The target is an Hpt domain-containing protein from Pseudomonas.

Target sequence: MKAPWVSGLERSAPDRPDAPGSFQLSAEDKRVLTHMFLETSHEDLQLLECALLGAQPGEVLHRVHRLHGAALTAGATPMLAELESFERVLREAAHIPTDSQERLIRLRQQLAQYQQR

Starting minibinder sequence: MRLVEEWAEERGYEIVKATRLSEDRVAALVDVDPEDPRGAMFIIVVRDDDGREAVIISAPGEDDPENRAILDDLRAYVAERLN

Predicted complex (target, then binder):
């Protein structure tokens, strides 16, 4: 599956490709951007796990926020509902929810599903 | 090249990741709003054949006027330094 966030750009400018100074993403550009998303998300999931083990609520929120924003830009649909829910709870409660490890496990599975596509 | 990183630092935005796509193209994932994940932007800066102008593309900045304003600010920042 190609990154849907790039498809949104094509939809907003579907007509003439002749405009000077405009740049369209190549298939290679899209592959590099997908790799960048996967690399940063795997790193943020690792750091999220560390933050949960260290009971660091601010860092947990920061990592969830970064994952959420990146998933939106990449159109990683399987992850979006979990990330939206997790970030909302963290902001409302200002402490680490007791089900956070279960949420982390689901996020890892959802990223793996996205990567296999 | 490093103009996107310098711009983000001056504006207080977080560079989540930046990578070179080619000699003339740099991509960055930038967080412009720590309170709203919709403030995440993929930005690509491209130098033209003369090495003077940069084309900037973002996603998901398609119809959002706030994202367009941020991109226009980056374009002005880059243009001022390429003169």
């Amino acid at each position: 599956m190609k990154a849907p966030w790039v498809s949104g750009l094509e939809r907003s400018a579907p007509d003439r490709p002749d405009a000077p100074g405009s740049f369209q993403l190549s298939a290679e550009d899209k592959r590099v951007l997908t790799h960048m998303f996967l690399e940063t998300s795997h790193e943020d999931l690792q750091l999220l796990e560390c933050a949960l083990l260290g009971a660091q609520p601010g860092e947990v929120l920061h990592r969830v926020h970064r994952l959420h924003g990146a998933a939106l830009t990449a159109g990683a649909t399987p992850m979006l509902a979990e990330l939206e829910s997790f970030e909302r709870v963290l902001r409302e409660a200002a402490h680490i929810p007791t089900d956070s490890q279960e949420r982390l496990i689901r996020l890892r599975q959802q990223l793996a599903q996205y990567q296999q596509r | 090249m490093r103009l996107v990183e310098e711009w983000a630092e001056e504006r207080g935005y977080e560079i989540v990741k930046a990578t070179r796509l080619s000699e003339d193209r740099v991509a960055a994932l930038v967080d412009v709003d720590p309170e709203d994940p919709r403030g995440a932007m993929f930005i690509i800066v491209v130098r033209d054949d003369d090495g003077r102008e940069a084309v900037i593309i973002s996603a998901p900045g398609e119809d959002d006027p706030e994202n367009r304003a941020i991109l226009d600010d980056l374009r002005a920042y880059v243009a001022e330094r390429l003169n």

Every structure and binding outcome here is a computed prediction, not an experimental measurement.

## Step 1

True or false: the K17R + P60Q + G61D variant would outperform the starting binder?

True, it is predicted to bind better, and all three substitutions carry forward. On the binder's first strand, R17 keeps lysine's contacts with target M36, E39 and T40 and adds a salt bridge to E43, plausibly because arginine's broad charged tip can span two carboxylates. Loop position 60 moves from target T73 to W5, which binder D61 also grazes.

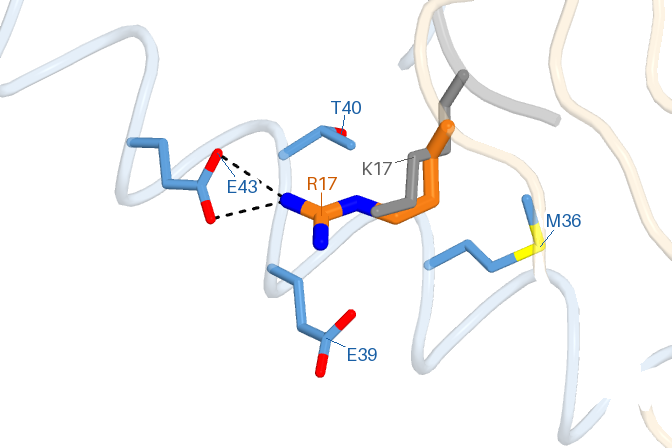
K17R, with the old side chain gray, the new one orange, and target M36, E39, T40 and E43 blue. The close-ups each come from a single predicted structure, whose polar contacts are dashed; only those that persist from model to model count as bonds in the text.

## Step 2

Tighter or looser binding after L29F + E35M + G39H?

Looser, as modelled, than the best design so far. On the binder's second strand, the bulkier F29 keeps target A70 but trades T73 for M36 and T40. Binder M35 rests against target R91 without glutamate's salt bridge, a possible cost, while binder H39 finds no lasting partner.

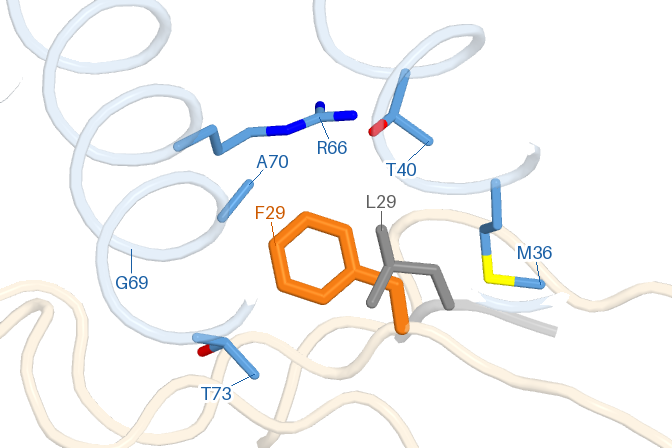
L29F beside target M36, T40, A70 and T73.

## Step 3

Does D31P + E35K + D61E retain, exceed or fall short of the binding of the best design so far?

It is predicted to fall far short, with no reliable bound arrangement. Proline cannot reproduce binder D31's hydrogen bond to target H65 and may distort the strand. Lysine reverses the charge that pairs binder E35 with target R91.

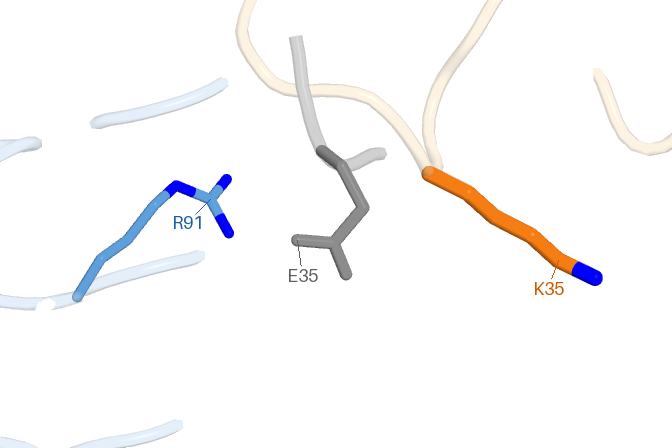
E35K near target R91, superimposed on the earlier pose.

## Step 4

What verdict would you give S58D + E62M + R75K?

Strongly unfavourable; predicted binding drops sharply. These binder positions, in a strand, a loop and a helix, make no steady target contact before or after. The binder shifts, but the contacts do not explain why.

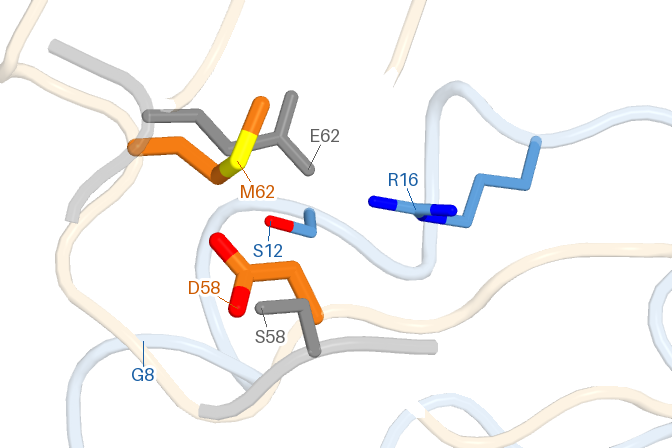
S58D + E62M near target G8, S12 and R16, with the old binder superimposed on the new pose.

## Step 5

Could V16E + D31Q + I44N give the binder a tighter hold?

No, the expected hold is far looser, and the binder cannot be placed with confidence. Beforehand, its strand residues V16, D31 and I44 meet target T40, H65 and D29, respectively. Making two hydrophobic side chains polar and lengthening a hydrogen-bonding one may spoil that fit.

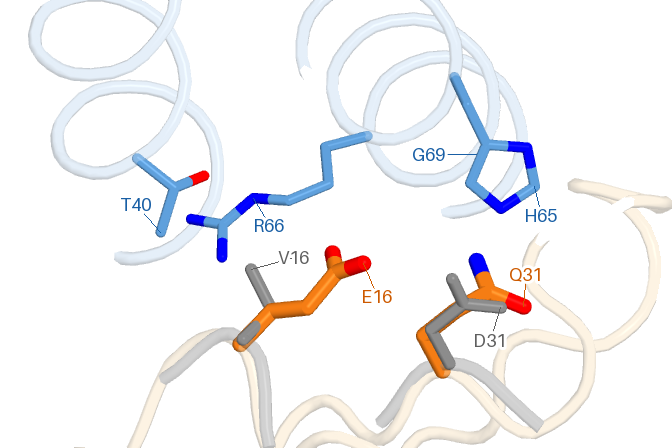
V16E + D31Q near target T40, H65 and R66, superimposed on the earlier pose.

## Step 6

True or false: F42Y + A59K + E66T would outperform the best design so far?

False, it is predicted to underperform badly. With an added hydroxyl, position 42 on the binder's third strand leaves the target's hydrophobic V32 and L33 for W5, M36 and T73. Binder K59 sits near target R11, where like charges may repel, and binder position 66 loses a faint contact with target K2.

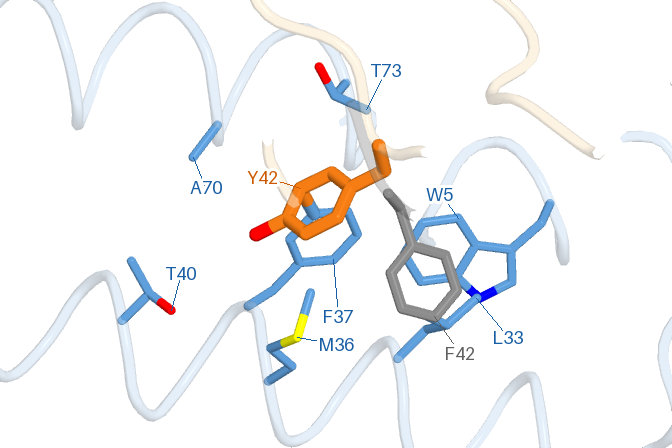
F42Y among target W5, L33, M36 and T73.

## Step 7

Is binding tighter or looser after A18P + L29M + R75L?

Much looser, by prediction. Binder M29 keeps target A70 but loses T73, while binder L75 reaches target R11. Proline lacks a backbone NH and may disturb the first strand, where neighbouring R17 loses its contacts with target M36, E39 and T40.

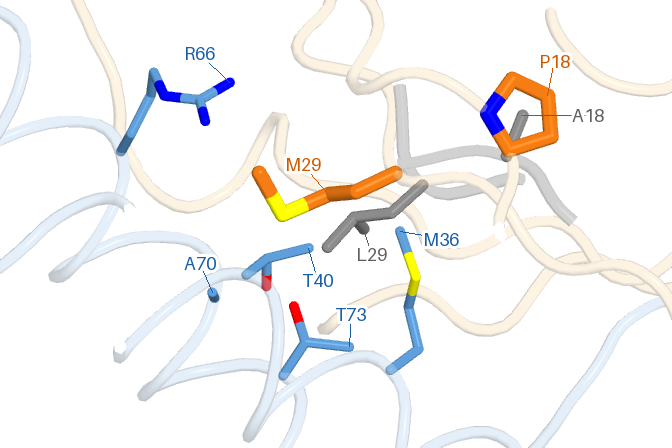
A18P + L29M near target M36, T40, A70 and T73.

## Step 8

Does A18S + A40M + I56E match, exceed or trail the best design so far?

It exceeds it in predicted binding, and all three substitutions are kept. On the binder's third strand, A40 touches only target G69, whereas M40 adds R66 and a backbone hydrogen bond to T73. The longer side chain may fill space beside the target's tiny glycine, though its effect is not isolated. Binder S18 still just brushes target M36, and the gain comes despite binder E56 lying near the target's like-charged D29.

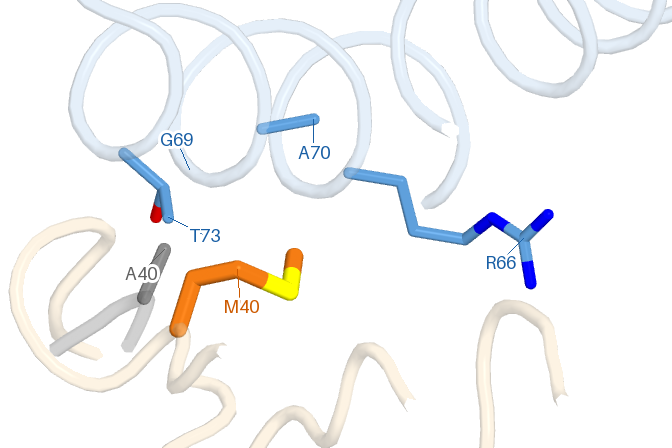
A40M beside target R66, G69, A70 and T73.

## Step 9

How would you judge E14Y + P34Y + F42Q?

Very unfavourably; computed binding falls steeply. Binder Y14 loses glutamate's hydrogen bond to target H62 and salt bridge to R66. The binder's polar Q42 keeps only L33 of the target's hydrophobic L25, V32 and L33. These losses apparently outweigh binder Y34's new contacts with target H62 and H65.

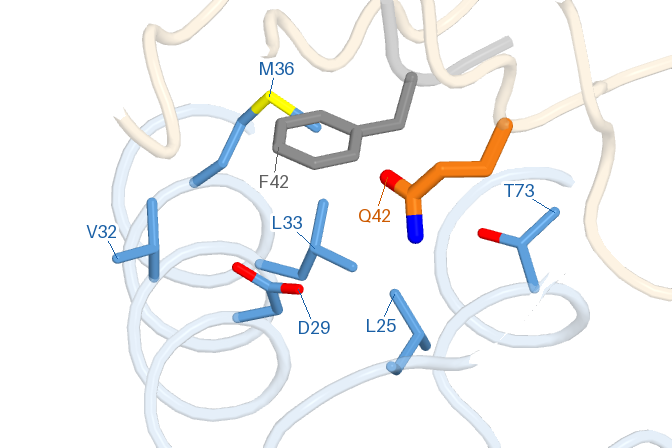
F42Q near target L25, V32, L33 and M36.

## Step 10

Could R17G + D36E + P37G tighten the hold?

No, the modelled hold is looser. Binder G17 cannot form salt bridges with target E39 and E43. In the binder's loop, P37's ring nestles against target H65, H68, L72 and E87, whereas G37 and E36 only skim the surface. Removing either side chain could account for the decline.

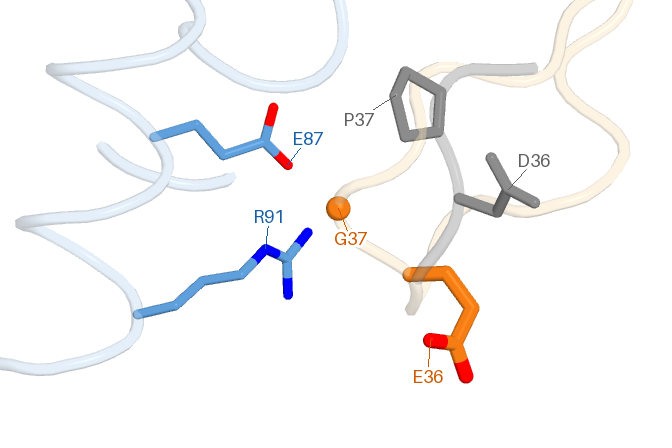
D36E + P37G near target E87 and R91, with the old binder superimposed on the new pose.

## Step 11

True or false: I15V + P37N + R38L would beat the best design so far?

False, predicted binding is much weaker. Binder N37 meets target R91 instead of proline's four partners, suggesting that a polar amide is a poor stand-in for the ring. Binder V15 has no steady contact, and L38 only grazes target H65. Hydrogen bonds from binder E14 and D31 to target H62 and H65 also disappear.

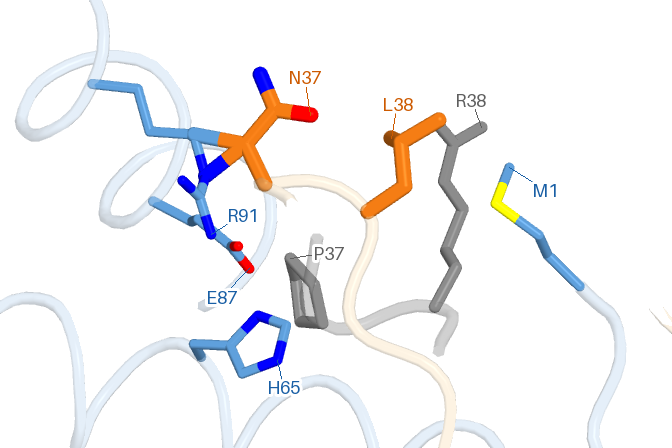
P37N + R38L near target H65, E87 and R91, with the old binder superimposed on the new pose.

## Step 12

Tighter or looser after P37H + F42I + A59F?

Far looser, as computed. Binder H37 makes only glancing contact with target H65 and R91, and binder I42 loses phenylalanine's hold on target L25, V32 and L33. Binder F59 gains packing against target W5 and L25, seemingly too little to compensate.

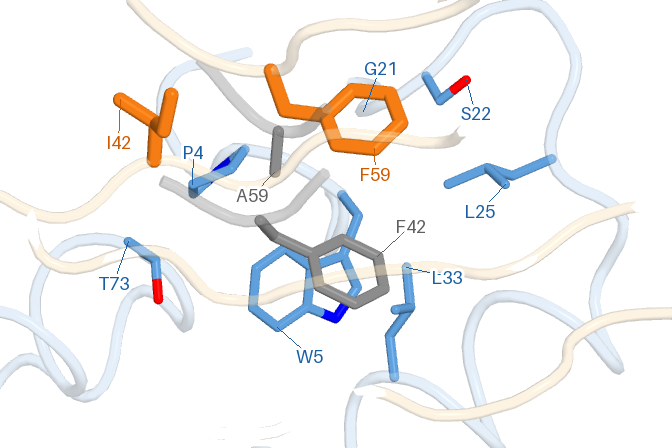
F42I + A59F near target W5, L25 and L33.

## Step 13

Does L21I + M40A + F42L retain, exceed or fall short of the binding of the best design so far?

It is predicted to fall well short. Binder I21 adds target L33 to V32, but binder A40 and L42 both lose steady contact. All three remain hydrophobic, so size and shape probably matter too on the third strand.

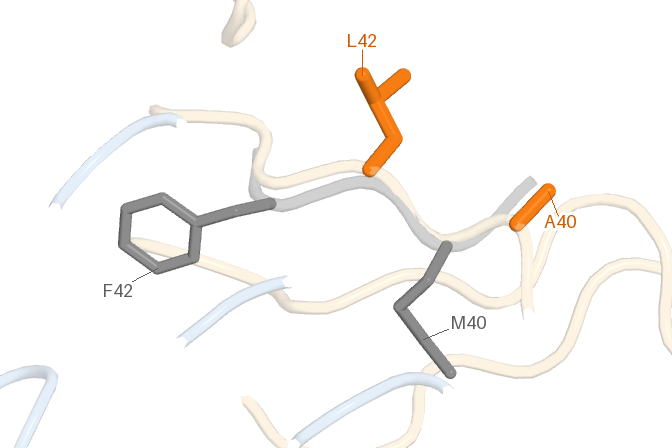
M40A + F42L, with the old binder superimposed on the new pose.

## Step 14

What is your verdict on L3Y + V16I + R38K?

Favourable; predicted binding rises, and all three substitutions carry forward. Binder I16, on the first strand, meets target T40 and R66 just as valine does. Binder Y3 has no steady contact, and K38, like arginine, grazes target L72. Isoleucine's extra carbon may improve the fit as the pose shifts, but the unchanged partners leave the cause unclear.

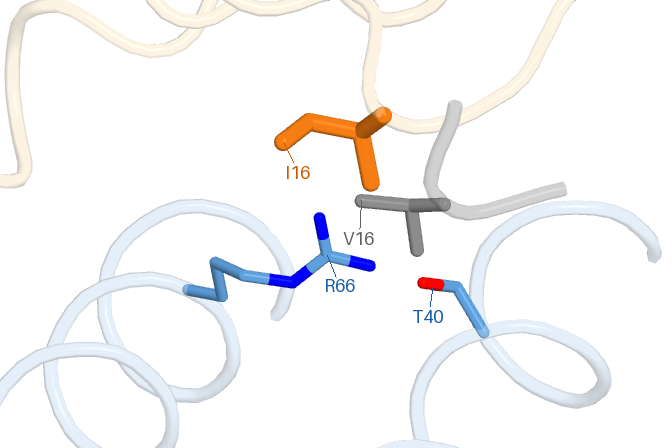
V16I beside target T40 and R66.

## Step 15

Could E14Y + D33N + P37Y give a firmer grip?

No, the expected grip is far weaker. Binder Y14 again forfeits the polar bonds to target H62 and R66, and binder position 33 loses its backbone hydrogen bond to target H65. Binder Y37 touches target E87 and R91 but leaves H65, H68 and L72, perhaps being too bulky for proline's place.

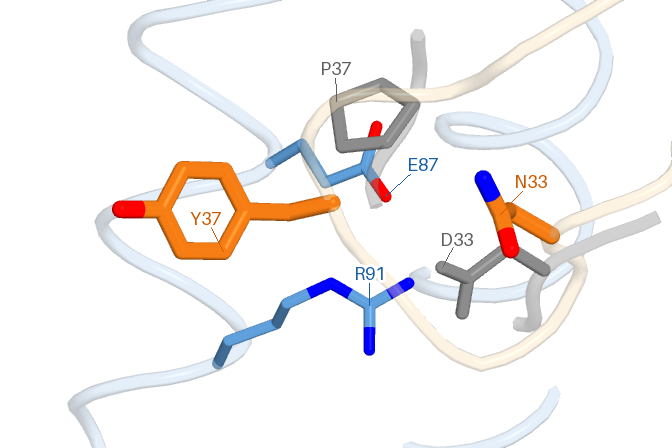
D33N + P37Y near target E87 and R91, with the old binder superimposed on the new pose.

## Step 16

True or false: R17G + S18Q + P37G would outperform the best design so far?

False, it is predicted to underperform by a wide margin. Binder Q18 merely brushes target M36, as serine does. The two glycines are likelier causes, again removing salt bridges to target E39 and E43 and the loop's packing around target H68 and L72.

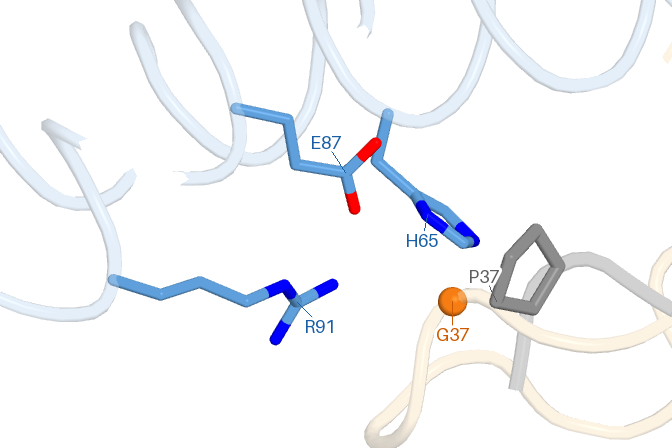
P37G near target H65, E87 and R91, with the old binder superimposed on the new pose.

## What the target wants

The overall best design combines steps 1, 8 and 14 and is predicted to bind far better than the start, with a confidently modelled interface.

Final sequence: MRYVEEWAEERGYEIIRSTRLSEDRVAALVDVDPEDPKGMMFIIVVRDDDGREAVEISAQDEDDPENRAILDDLRAYVAERLN

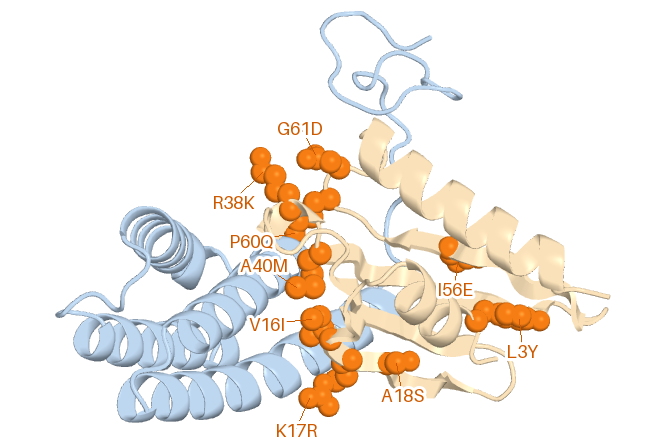
The final complex, with the target pale blue, the binder pale orange and substituted side chains as orange spheres.

Because substitutions come in groups, individual roles are inferred. The predictions favour a hydrophobic binder sheet: phenylalanine at 42 against target L25, V32, L33 and M36, methionine at 40 over target G69 and A70, leucine at 29 against target M36 and T73, and isoleucine at 16 against target T40 and R66.

Around it, they favour complementary charges, pairing binder R17 with target E39 and E43, binder E14 with target R66, binder R25 with target D29, and binder E35 with target R91. They also favour keeping binder D31 and the D33 backbone hydrogen-bonded to target H65, and a compact proline at 37 against target H65, H68, L72 and E87.

They disfavour replacing binder P37 or F42, since every variant that does so fares worse. Putting proline into the contacting strands and stripping out salt bridges also accompany weaker predicted binding.